Engineer: What is the target, and where does the binder sit?

Analyst: It is a putative Xre family DNA-binding protein from Nocardia asteroids, and the site is a glutamate-rich helix beside a short strand. The structures and binding effects here are all computed predictions, not measurements.

Engineer: The target sequence is: MAEHSSMDDLRRERRSRPDFDAAEYEAGRAEAILAIELAQAIRELRLELGLTQTQLAERAGLRQPEISRLESGGGTPTIGMLERLAHALEVRFVARFEKFDAA

The starting nanobody, numbered sequentially along its chain, is: QVQLQESGGGLVQAGGSLRVSCAASGRTSSIKVTAWFRQAPGKEREFLAAMILGFILVYGDSVRGRFTISRDYAKNSVDLQLDGLRPEDTAVYYCAAQVTPQGFTKVEAYDYWGQGTQVTVSS

Co-folded model of the target and the binder:
């Protein structure tokens, strides 16, 4: 009787850890980190040009709240939005797939 | 620790081209920005180009259209293609890296530096 409960507890603990989709969790964490880093890069590029968020928004054909959300890491920009931002920030956005290196 | 090593410098005739490469070793996954600078004798270190997060390319005004930053997959390096070279481009070319994206054109914002590679352009 108690053996079944004890073994179930041990298996549940192992299952909760190995049952957790580590690949999906790591992908979500990686996405969040990239969003924060992109937000920081956009802000720094804007500041280097001496632009306010409103001025950047006007250049990019966006609204100021969209820039504010992006710079706080809260937005998920589309490819088109990134291209408009790159043009407004006087940079190039290049999309490519690269292999992970072991280094 | 991250170590950066430049290569590809040398002597080239005016109008020629040269490709300089920056190889990184150590904890390279921490690098978020790789940039190229140059320093001519008696001048301040000048920003040339940066690759931010692997997909944002920034160029200094003086080299826009002549220099191209790119990644070489086979060598796993960040390269700067120098086209239309003139004697005024003679300088030591430096690779630099940031682990936190900030102040991309400012020398003091870069955490790691290579030793530099000399580019000399003769008439």

How do they meet?

Analyst: The binder's CDR2 runs along the target's strand, with L57 and F55 making backbone hydrogen bonds to R92 and V94. Its CDR3 lies against the helix, where K32 of CDR1 also forms a salt bridge with the target's E37.

Engineer: Hypothetically, would T100→I and F104→Y in CDR3 make binding worse or better?

Analyst: Neither, as predicted. Y104 keeps phenylalanine's packing on the target's E44 and L45 and adds a backbone hydrogen bond with E48, while I100 only grazes Q40. The starting design remains the current lead.

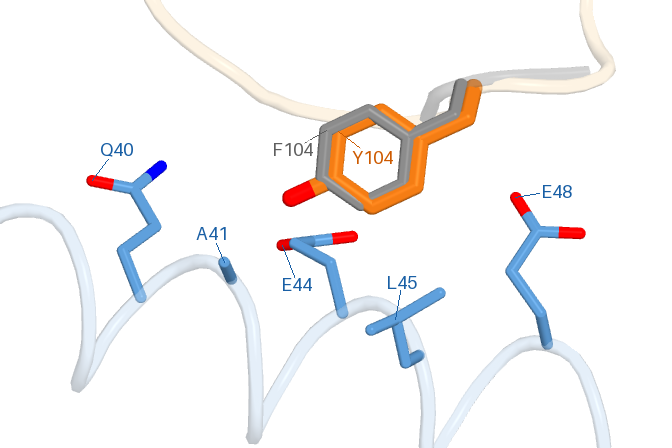
F104→Y near target Q40, A41, E44, L45 and E48, with the old side chain gray, the new one orange and target residues blue. Here and below, any dashes link polar atoms that lie close in one sampled model; the text follows the consensus of the predictions, so the two can differ.

Engineer: Would L53→S in CDR2 be a gain or a loss?

Analyst: A predicted loss. Leucine rests against the target's E37, whereas the serine variant has no reliable placement. Serine is probably too small and polar to replace that packing.

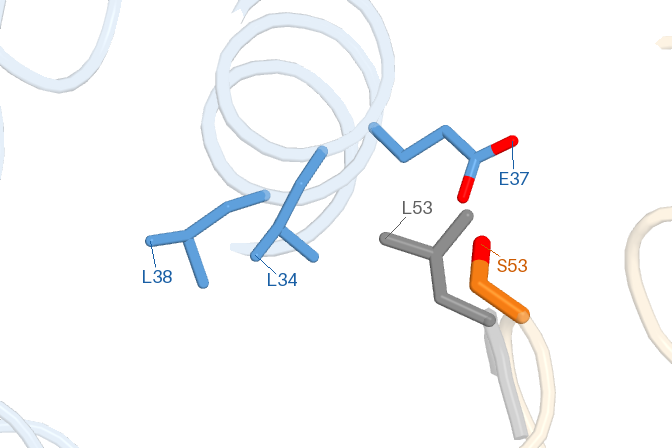
L53→S near target L34, E37 and L38.

Engineer: By your best estimate, do F55→I and F104→P strengthen, weaken or preserve binding?

Analyst: They preserve it, by this estimate. I55 keeps the backbone bond to the target's V94 and packing on F93, but gives up packing on L34, L38 and V94. P104 trades E44 for E48, which also gains a backbone bond with the binder's T105. The current lead stays.

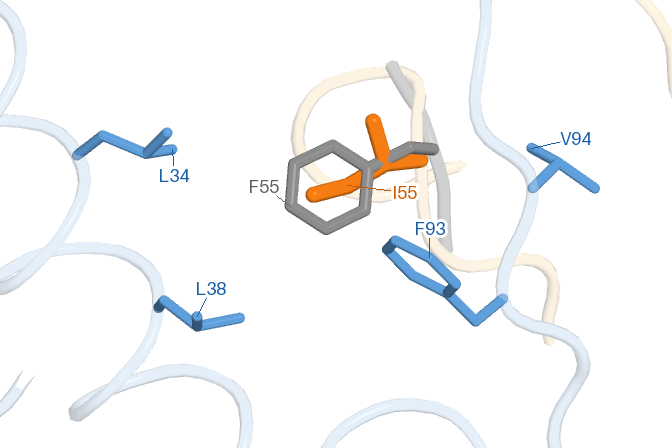
F55→I near target L34, L38, F93 and V94.

Engineer: Would T28→S in CDR1 with P101→F in CDR3 be a step backward?

Analyst: No, a predicted step forward, and this becomes the current lead. Proline's backbone bond to the target's Q40 gives way to a ring lying across E37, Q40 and A41. That added nonpolar surface may help, and position 28 makes no steady contact either way, but the edits are not tested apart.

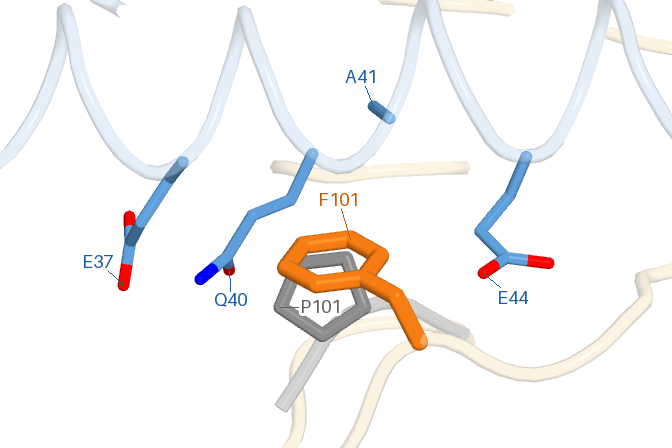
P101→F near target E37, Q40, A41 and E44.

Engineer: Would the variant with L53→E and V58→I in CDR2 be a stronger or weaker candidate?

Analyst: Far weaker, the prediction suggests, with no dependable pose. The old residues touch the target's E37 and V91, respectively. Glutamate beside E37 could be repelled, though isoleucine may share the blame.

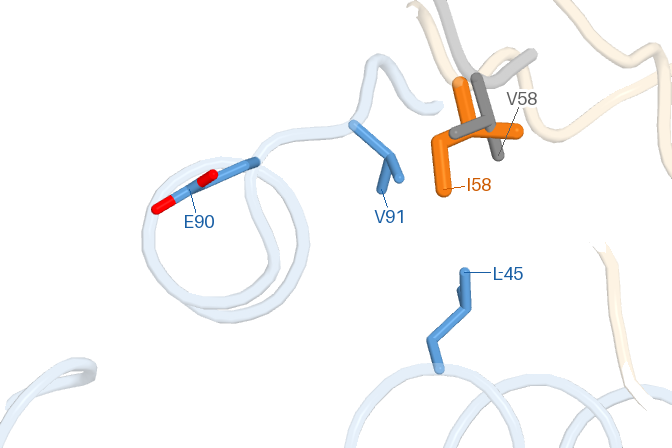
V58→I near target L45, E90 and V91.

Engineer: Hypothetically, would L53→Q alone make binding worse or better?

Analyst: Much worse, as modelled, and the placement is uncertain. Glutamine is neutral and roughly leucine's size, so taken with serine, it suggests that packing against the target's E37 here needs leucine's branched, nonpolar shape.

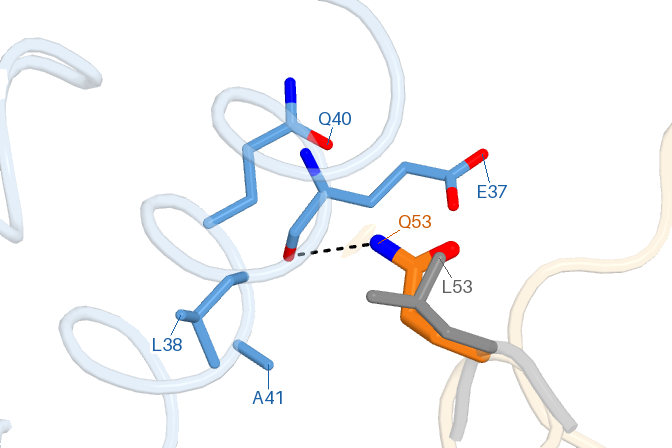
L53→Q near target E37, L38, Q40 and A41.

Engineer: Would I52→Q with I56→L, both in CDR2, be a gain or a loss?

Analyst: A large predicted loss, without a trustworthy pose. I52 brushes the target's A41 and L45, and I56 sits on V91. Both isoleucines branch close to the backbone, which suits a strand, so either edit might unsettle CDR2.

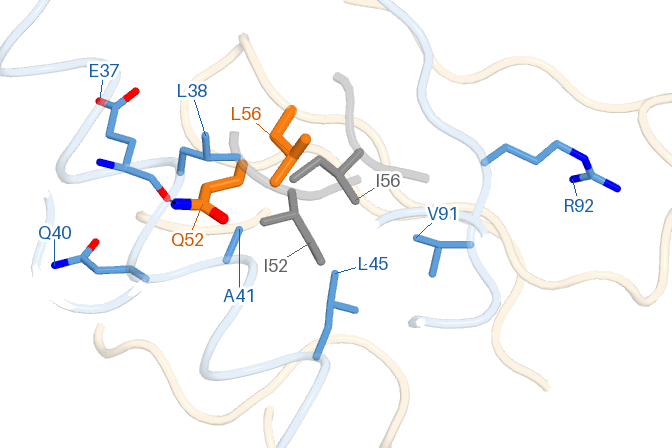
I56→L and I52→Q near target E37, L38, Q40, A41, L45, V91 and R92.

Engineer: What is your estimate for I52→V with L57→K?

Analyst: They weaken binding greatly, by this estimate, leaving the pose unresolved. L57 bonds to the backbone of the target's R92 and packs on V94. Lysine might bring like charges together at R92, while valine trims an already light contact.

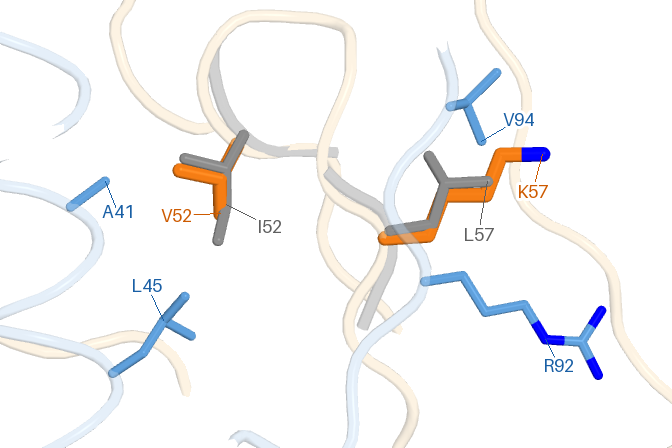
L57→K and I52→V near target A41, L45, R92 and V94.

Engineer: Would K32→W with L57→I be a step backward?

Analyst: Yes, predicted binding worsens sharply, and no convincing arrangement emerges. Tryptophan cannot make lysine's salt bridge with the target's E37, and isoleucine changes the shape offered to V94. Either could matter.

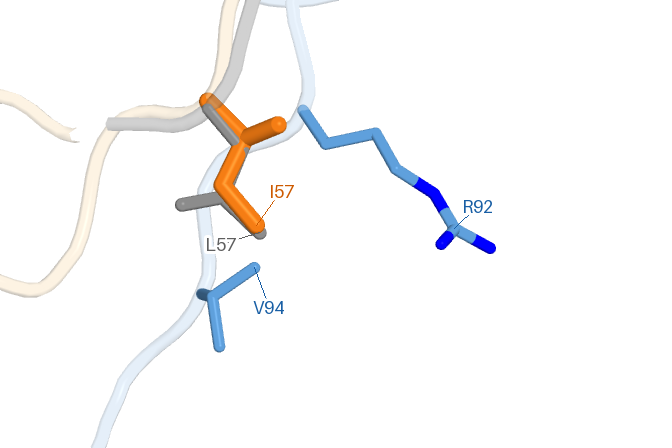
L57→I near target R92 and V94.

Engineer: Would the variant with G54→I in CDR2 and F101→G be stronger or weaker?

Analyst: Much weaker, it seems from the prediction, with no settled pose. Glycine at 101 removes the ring covering the target's E37, Q40 and A41. G54 has no steady contact, but may allow a turn that isoleucine resists.

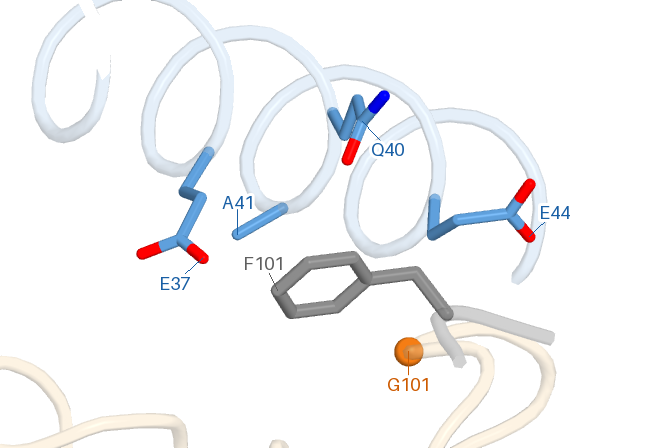
F101→G, with the variant laid onto the earlier design's pose, near target E37, Q40, A41 and E44.

Engineer: Hypothetically, would F55→I with F101→L make binding worse or better?

Analyst: Better, by prediction, making this the current lead. I55 keeps only its backbone bond to the target's V94, and L101 touches E37 and Q40 but no longer A41. The binder's F104 now reaches A41, and its Q102 meets E44. Smaller side chains may let the loops settle more comfortably, though neither edit can be credited alone.

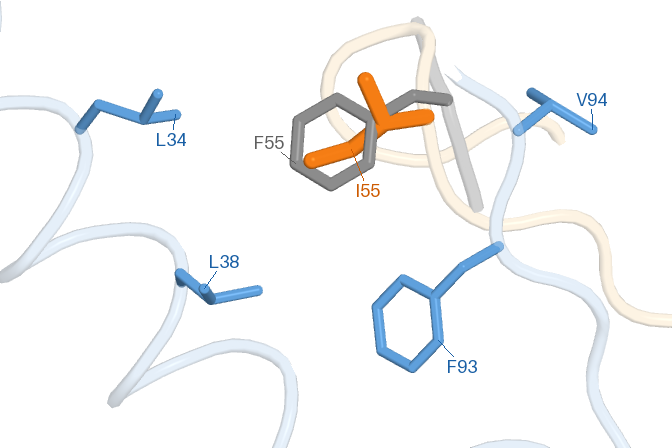
F55→I near target L34, L38, F93 and V94.

Engineer: Would S30→T in CDR1 with Q102→K in CDR3 be a gain or a loss?

Analyst: Neither one is predicted, so the current lead stands. Position 30 still has no steady contact. Glutamine lies against the target's E44, while lysine hardly reaches it and forms no salt bridge despite its opposite charge.

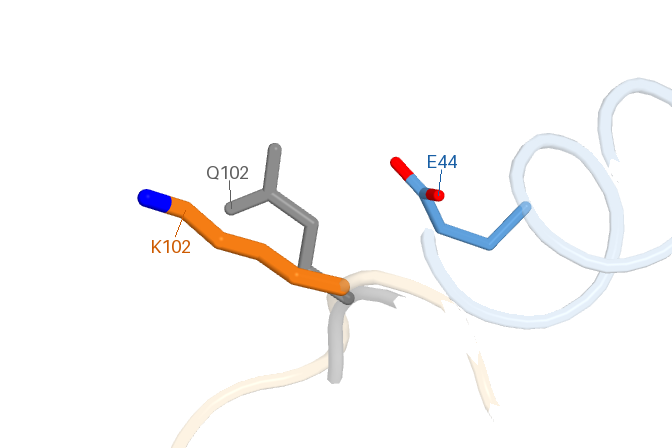
Q102→K near target E44.

Engineer: What is your estimate for Q102→T with T105→P in CDR3?

Analyst: They weaken binding, by this estimate. T102 swaps packing on the target's E44 for a hydrogen bond, while P105 makes the reverse trade at E48. The binder's I55 picks up F93 as I56 loses it, and L57 adds packing on R92. Proline may constrain the loop, but the contacts give no clear cause.

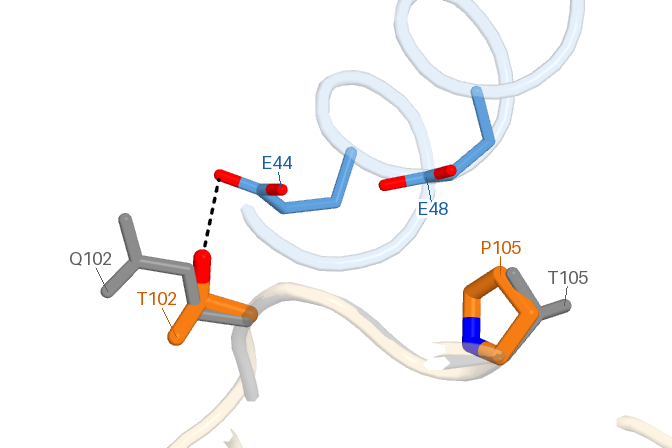
Q102→T and T105→P near target E44 and E48.

Engineer: Would Y59→S in CDR2 with L101→F be a step backward?

Analyst: Yes, modelled binding worsens. The restored ring regains the target's A41, and the binder's L57 and T105 add packing on R92 and E48, but its Q102 loses E44. Position 59 makes no steady contact, though tyrosine could support the nanobody's fold. The added contacts do not explain the decline.

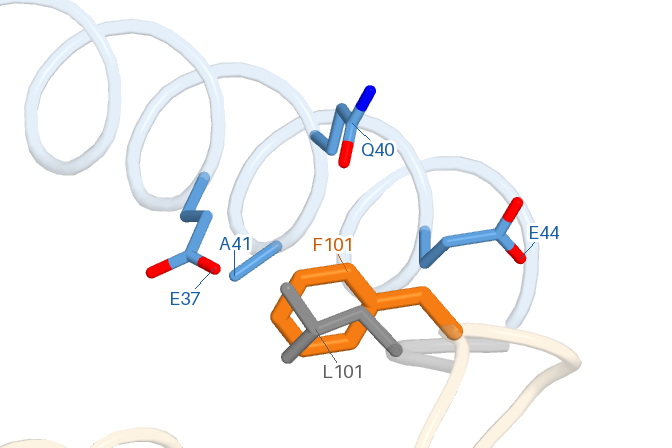
L101→F near target E37, Q40, A41 and E44.

Engineer: Would the variant with L53→M and I56→D be stronger or weaker?

Analyst: Far weaker, as computed, and it cannot be placed reliably. I56 rests on the target's V91 and F93, a nonpolar patch probably ill suited to aspartate. Methionine also lacks leucine's branching beside E37.

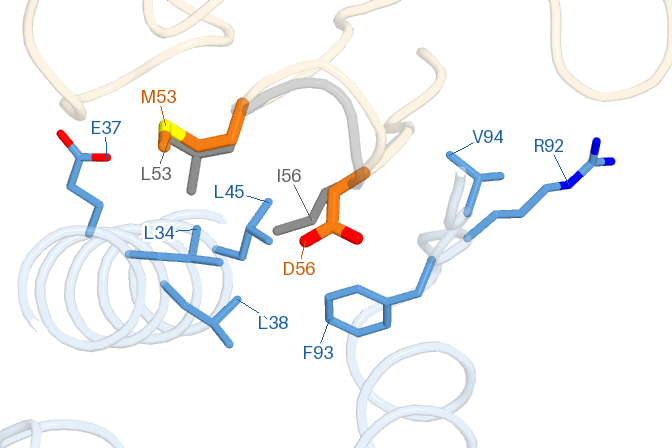
I56→D and L53→M, with the variant laid onto the earlier design's pose, near target L34, E37, L38, L45, R92, F93 and V94.

Engineer: Hypothetically, would I52→L with V58→T make binding worse or better?

Analyst: Much worse, in prediction, with the pose in doubt. Leucine reshapes the light contact with the target's A41 and L45, and threonine puts a hydroxyl where valine meets V91. Every change at 52 so far fares badly, but always with a companion edit.

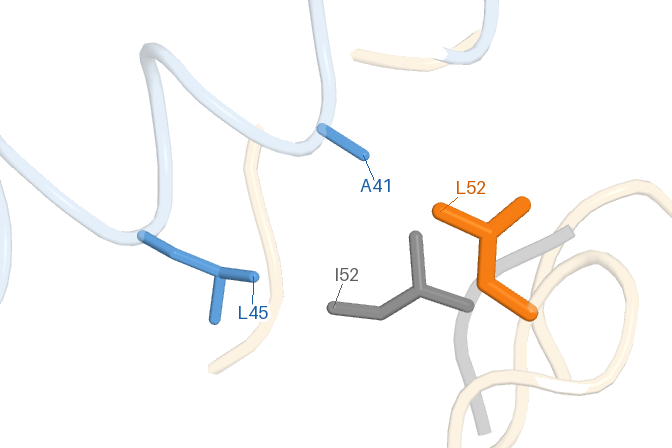
I52→L near target A41 and L45.

Engineer: Would V58→K be a gain or a loss?

Analyst: A predicted gain, giving a new current lead. Lysine keeps the contact with the target's V91, adds L45 and forms a salt bridge with E48. Its long carbon chain appears to cover the nonpolar patch while carrying a charge to an acid beyond valine's reach. That evidently outweighs the binder's Y73 losing E98 and its L101 losing Q40.

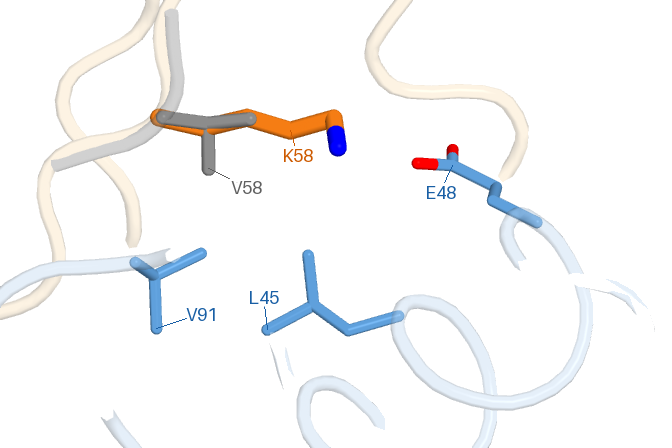
V58→K near target L45, E48 and V91.

Engineer: Which design is best overall?

Analyst: That last variant, carrying T28→S, F55→I, V58→K and P101→L. It is predicted to bind far better than the start, with a confidently modelled interface. Its sequence is: QVQLQESGGGLVQAGGSLRVSCAASGRSSSIKVTAWFRQAPGKEREFLAAMILGIILKYGDSVRGRFTISRDYAKNSVDLQLDGLRPEDTAVYYCAAQVTLQGFTKVEAYDYWGQGTQVTVSS

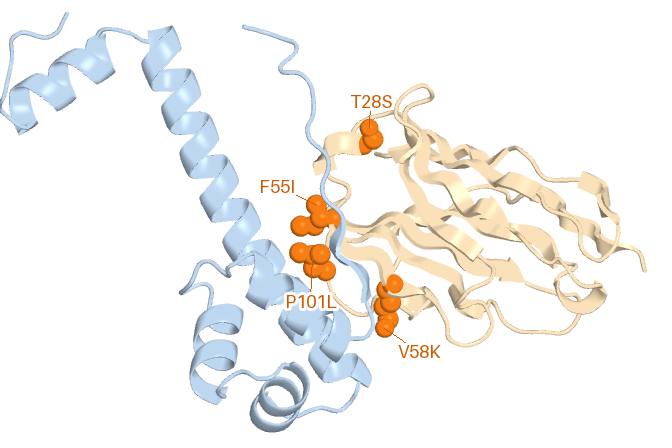
The final complex, with the target pale blue, the binder pale orange and side chains that differ from the start as orange spheres.

Engineer: So what does this target want from a binder?

Analyst: The predictions favor a CDR2 paired through its backbone at 55 and 57 with the target's V94 and R92, with nonpolar I56 on V91 and F93, and L57 on V94. On the helix, they favor lysines at binder positions 32 and 58 for the target's E37 and E48, and leucines at 53 and 101 against E37. The binder's F104 spans A41 to E48, though that position tolerates other side chains, and 55 needs no aromatic ring.

They disfavor polar replacements for the binder's L53 most clearly. Paired edits also argue against disturbing its K32, I52, G54, I56 or L57. Extra contacts alone do not ensure a predicted gain, and a positive charge seems useful only where it reaches an acidic partner.